Mutating a nanobody against a FAM124 domain-containing protein

The target is a FAM124 domain-containing protein from Amniota: MSVLLFLQENLGEERLFRVLDSLQHWPWQCYPTQNTQGRPCPYILANQEFYSLDSQMPIWGVRQVHCGTEILRVTLYCSFDNYEDAIRLYAMILQREATLQKSNFCFFVLYSTETFALQLSLKQLPLGTSVDPKEASVLQFKVQEIGQLVPLLPHPCVPISRTRWQTQDYDGNKILLQVQLNPGLGVRNEFPPQMDGSAPPSTEKDKKDQQLQQKFEHLSYGSGSSIHTLKVL

The starting nanobody, numbered sequentially along its chain: QVQLVESGGGLVRPGGSLRLSCAASGSTISGYDMGWYRQAPGKQRELVARIYVDGDTKYADSVKGRFTISRDNAKNAVYLQMNSLKPEDTAVYYCNARDERDPDDEYWGQGTQVTVSS

All structures and binding effects here are computed rather than measured, so they may be mistaken.

The first step, p.Tyr52Arg in CDR2, is strongly disfavored by the calculation. Tyr52 rests against the target's His66, whereas the arginine variant has no reliable pose. A flexible, charged side chain may be a poor substitute for a flat ring here.

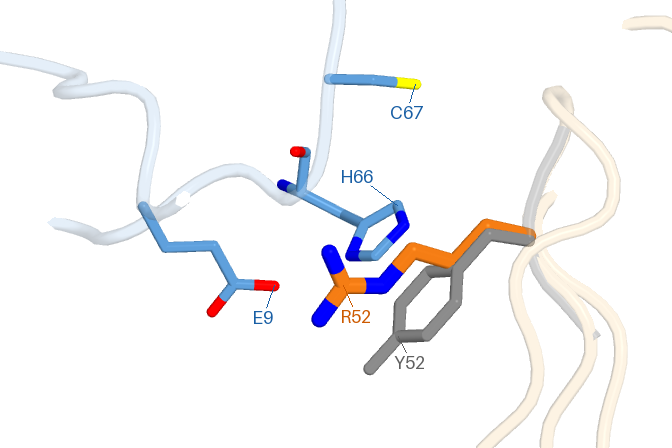
p.Tyr52Arg laid onto the earlier pose near target Glu9, His66 and Cys67, with the old side chain gray, the new one orange and target residues blue. Dashes in these pictures mark polar contacts in a single prediction; the text goes by what most predictions agree on, which may be fewer bonds.

In CDR3, p.Glu100Ile with p.Pro103Leu is predicted to impair binding. Ile100 still touches target Val65, but trades the glutamate's hydrogen bond to the His66 backbone for one from its own backbone to target Arg63. Leu103 extends beyond the proline's contact with Arg63 to target Leu4, Leu45 and Gln48. The lost His66 bond may outweigh that packing, though either mutation could be responsible.

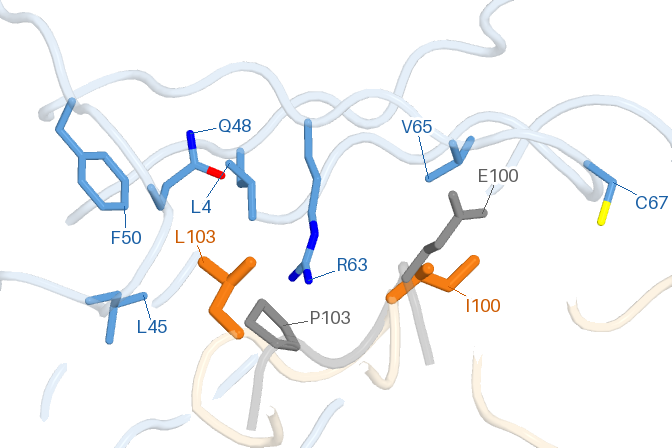
p.Glu100Ile and p.Pro103Leu with target Leu4, Leu45, Gln48, Arg63 and Val65.

Next comes p.Arg101Leu, which the calculation favors. Arg101 lies against target Val65, Gly68 and Ile71 and hydrogen-bonds to the backbone of Cys67 and Thr69. Leucine settles instead on target Phe6 and Phe107, keeping the backbone bond to Arg73. Those rings probably suit a greasy side chain, and leucine also removes a positive charge near Arg73. Elsewhere, binder Tyr52 gains a hydrogen bond to target Glu9, and binder Asp99 a salt bridge to target Lys102. This becomes the working design.

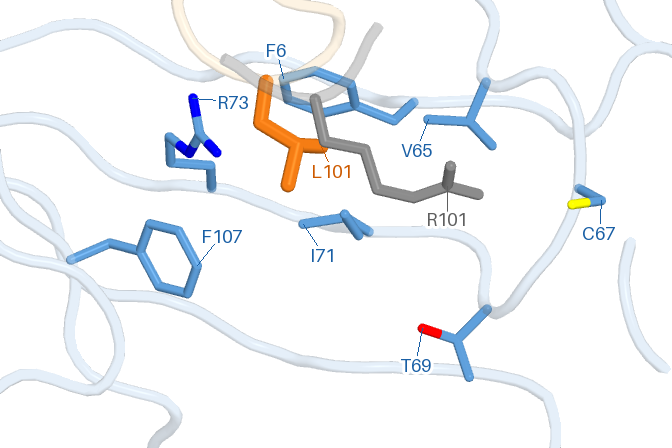
p.Arg101Leu with target Phe6, Val65, Cys67, Thr69, Ile71, Arg73 and Phe107.

Pairing p.Asp56Ser in CDR2 with p.Pro103Met lowers predicted binding. Serine preserves the aspartate's hydrogen bond to target His66 but no longer packs against it. Methionine adds target Leu4 and Leu45 to the Arg63 contact. The smaller serine or the floppier methionine could account for the decline.

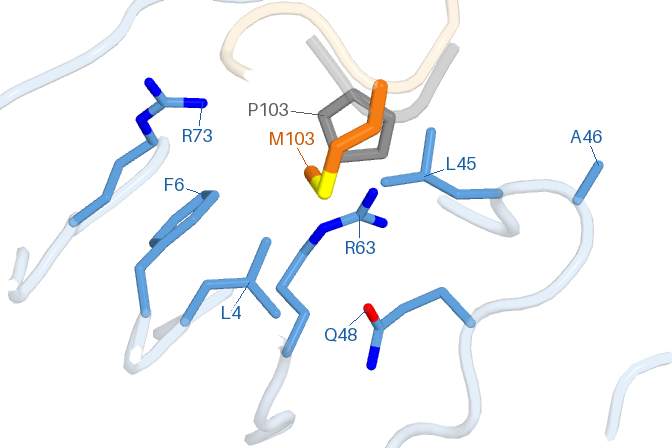
p.Pro103Met with target Leu4, Leu45 and Arg63.

The combination of p.Tyr52Ser and, in CDR3, p.Arg98Lys is heavily disfavored, and the model cannot place it with confidence. Serine lacks the ring that covers target His66 and the length to reach Glu9. Lysine retains the positive charge that Arg98 holds near target Arg63, so it is unlikely to ease any repulsion.

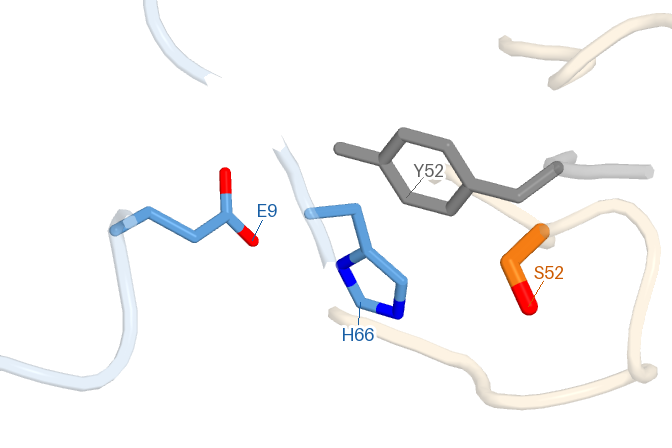
p.Tyr52Ser with target Glu9 and His66.

With p.Asp56Ser and p.Leu101Glu together, the calculation points to weaker binding. Ser56 again keeps only its hydrogen bond to target His66. Glu101 forms a salt bridge with target Arg73 and touches target Leu100 and Phe107, but leaves Phe6. Binder Asp102 also loses its salt bridge to target Lys102. The new charge pair may not repay the cost of taking a carboxylate out of water beside an aromatic surface.

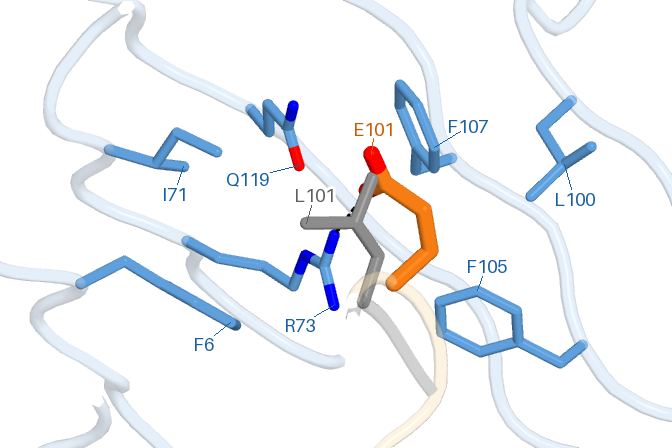
p.Leu101Glu with target Phe6, Arg73, Leu100 and Phe107.

On its own, p.Tyr52Ile is predicted to impair binding severely. Isoleucine still touches target His66 but cannot hydrogen-bond to Glu9, and binder Asp56 stops packing on His66. Being hydrophobic is apparently not enough at this position.

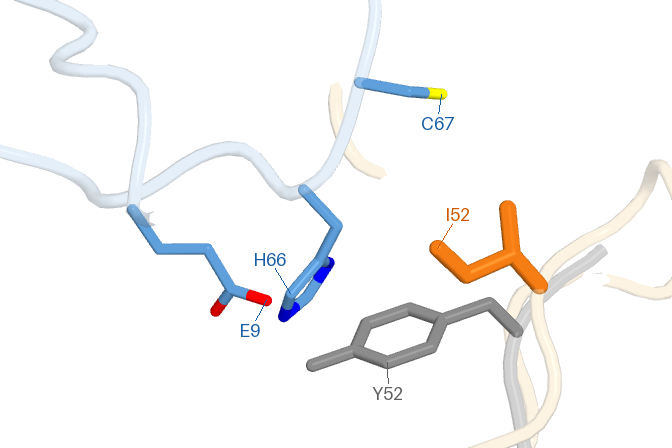
p.Tyr52Ile with target Glu9, His66 and Cys67.

The calculation strongly disfavors p.Asp54Ser in CDR2 combined with p.Leu101Glu. Asp54 only grazes target His66 and Cys67, and serine only grazes His66. Glu101 keeps the backbone bond to target Arg73, but has no salt bridge this time and loses both phenylalanines. Binder Asp99 also loses its bridge to target Lys102, and binder Asp104 its packing on target Lys123. The unpaired glutamate is the likelier cause, although it is not tested alone.

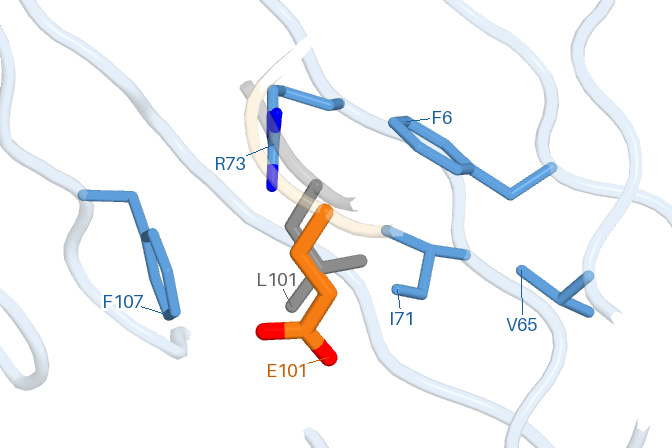
p.Leu101Glu with target Phe6, Arg73 and Phe107.

For p.Asp102Glu with p.Pro103Ile, predicted binding falls sharply. Binder Asp102 forms salt bridges with target Lys102 and Lys123, and the longer glutamate loses them while staying on target Phe105. Ile103 spreads over target Leu4, Phe6, Leu45, Gln48 and Arg63, and binder Leu101 shifts from target Phe107 to Ile71. The broken bridges suggest that the acid's reach matters as well as its charge.

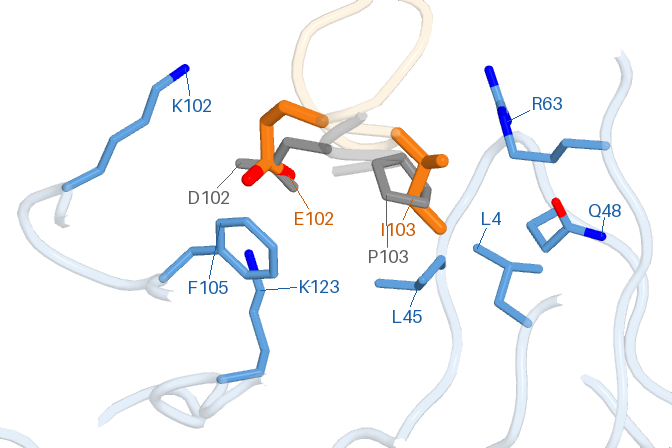
p.Asp102Glu and p.Pro103Ile with target Leu4, Leu45, Arg63, Lys102, Phe105 and Lys123.

The next step, p.Tyr52Thr, is strongly disfavored and yields no dependable pose. Threonine has a hydroxyl, but presumably holds it too close to the backbone to reach target Glu9, and it offers His66 no ring.

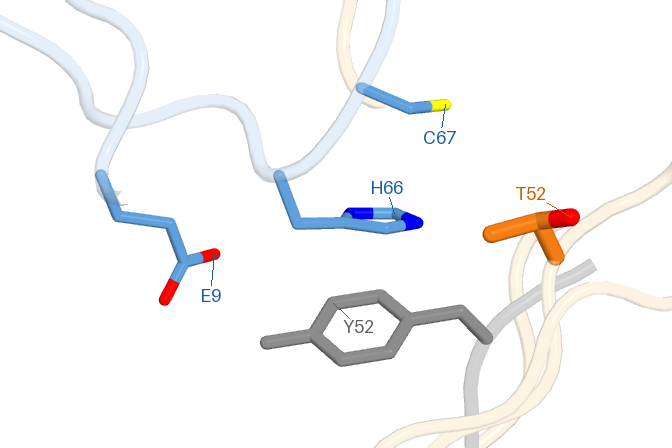
p.Tyr52Thr with target Glu9, His66 and Cys67.

Combining p.Asp33Asn in CDR1 with p.Pro103Ile is predicted to improve binding. Neither residue at position 33 makes a lasting target contact. Ile103 keeps the proline's contact with target Arg63 and adds Leu4, Phe6, Ala46 and Gln48, plausibly filling a largely nonpolar patch. Binder Asp54 gains a hydrogen bond to target His66, while Asp99 loses its salt bridge. The result points to Glu102 as the trouble in the earlier Ile103 variant, but an indirect benefit from Asn33 cannot be excluded. Both mutations enter the working design.

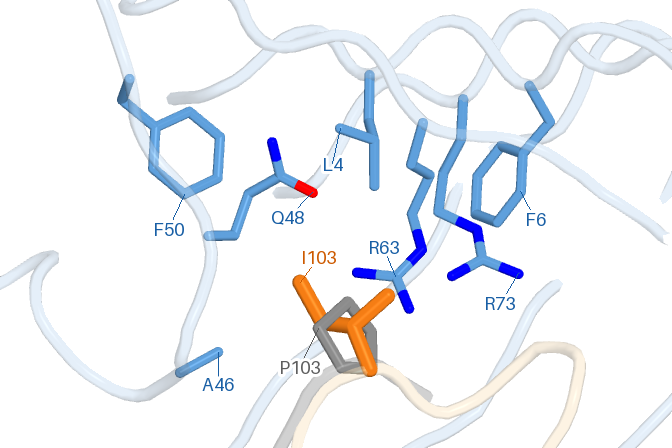
p.Pro103Ile with target Leu4, Phe6, Ala46, Gln48 and Arg63.

The pair p.Tyr52Trp and p.Asp104Tyr is favored by the calculation. Tryptophan gives up the hydrogen bond to target Glu9 but packs against both Glu9 and His66. In CDR3, Tyr104 sacrifices the aspartate's salt bridge to target Lys123 and its bond to the Ala46 backbone. It lies against target Leu45, Ala46, Phe105 and Lys123 and hydrogen-bonds to Tyr77. Broader aromatic packing may explain the gain, even though binder Asp54 loses its His66 bond and Asp102 its Lys123 bridge. The two are carried forward together, their separate shares unknown.

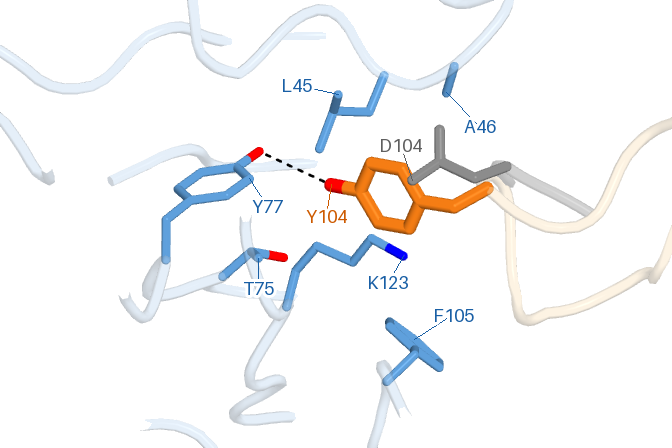
p.Asp104Tyr with target Leu45, Ala46, Tyr77, Phe105 and Lys123.

Applying p.Trp52Tyr with p.Ile103Met is predicted to impair binding. The hydrogen bonds from binder residues 52 and 54 to target Glu9 and His66 return. Methionine exchanges target Phe6 and Ala46 for Leu45 and Phe50, and binder Tyr104 also comes off Ala46. Compact, branched isoleucine may fit better, or the larger ring at 52 may be missed.

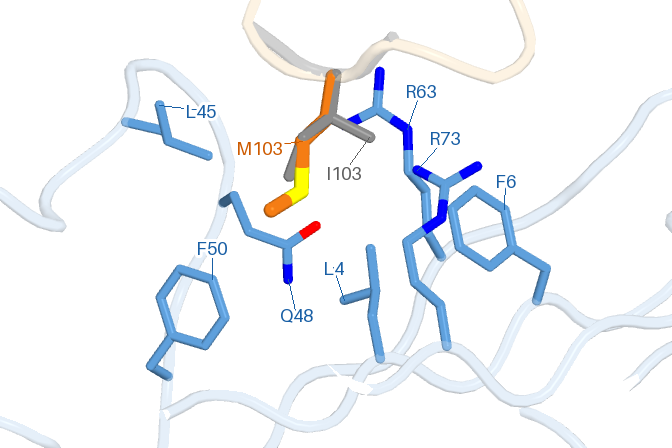
p.Ile103Met with target Leu4, Phe6, Leu45, Phe50 and Arg63.

The single mutation p.Asp56Thr leaves predicted binding about the same. Like aspartate, threonine both hydrogen-bonds to target His66 and packs against it, and binder Asp54 regains its bond there. A negative charge therefore seems unnecessary at 56. The working design keeps Asp56.

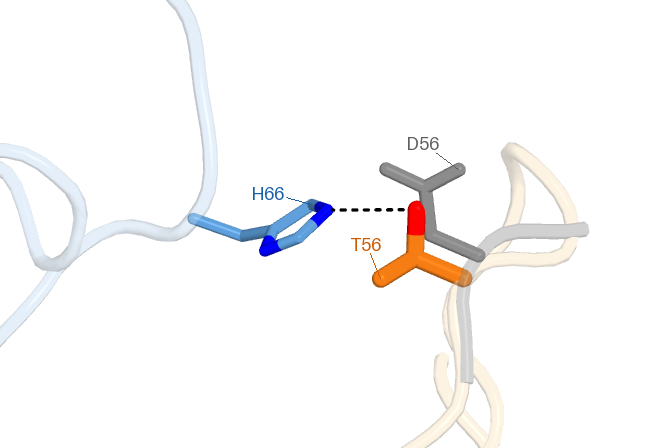
p.Asp56Thr with target His66.

Together, p.Asp56Lys and p.Glu100Lys are strongly disfavored. Lys56 touches target His66 without the hydrogen bond. Lys100 loses target Val65 and the bond to the His66 backbone, and merely brushes Phe6. Both changes strip bonds from His66 and add positive charge opposite a surface already rich in it, which may explain the large drop.

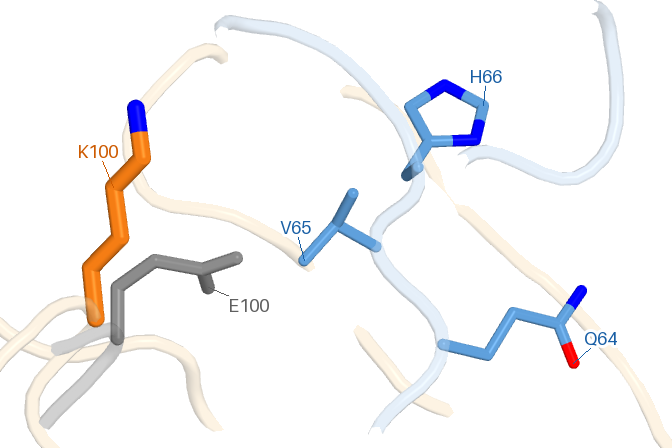
p.Glu100Lys with target Gln64, Val65 and His66.

The best design overall carries p.Asp33Asn, p.Tyr52Trp, p.Arg101Leu, p.Pro103Ile and p.Asp104Tyr. It has a confidently modelled interface and is predicted to bind far better than the start.

Its sequence is: QVQLVESGGGLVRPGGSLRLSCAASGSTISGYNMGWYRQAPGKQRELVARIWVDGDTKYADSVKGRFTISRDNAKNAVYLQMNSLKPEDTAVYYCNARDELDIYDEYWGQGTQVTVSS

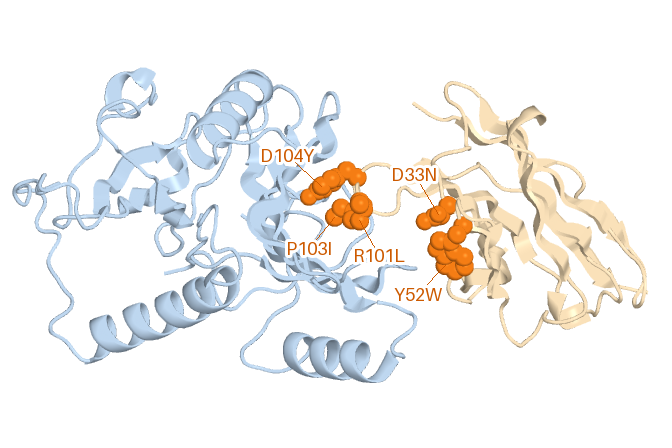
The final complex, with the target pale blue, the binder pale orange and side chains that differ from the start as orange spheres.

For this target, the predictions favor a CDR3 that mixes nonpolar side chains with well-placed acids. Leucine at 101 suits the area around target Phe107, isoleucine at 103 covers Leu4, Phe6 and Ala46, and tyrosine at 104 packs by Leu45 and Phe105 while bonding to Tyr77. The evidence for the latter two comes from paired mutations. The favored designs retain binder Glu100 at the target's His66 backbone, and binder Asp102 and Asp105 paired with target Lys102.

In CDR2, the predictions favor tryptophan or tyrosine at 52 against target His66 and Glu9, with binder Lys58 also bridging to Glu9 in the final model. Position 56 accepts aspartate or threonine, each able to bond to and pack on His66. The clearest things to avoid are a nonaromatic residue at 52 and arginine at 101. Less certainly, because they appear only in pairs, the calculation disfavors serine or lysine at 56, replacing Glu100, glutamate at 101 or 102, and leucine or methionine at 103.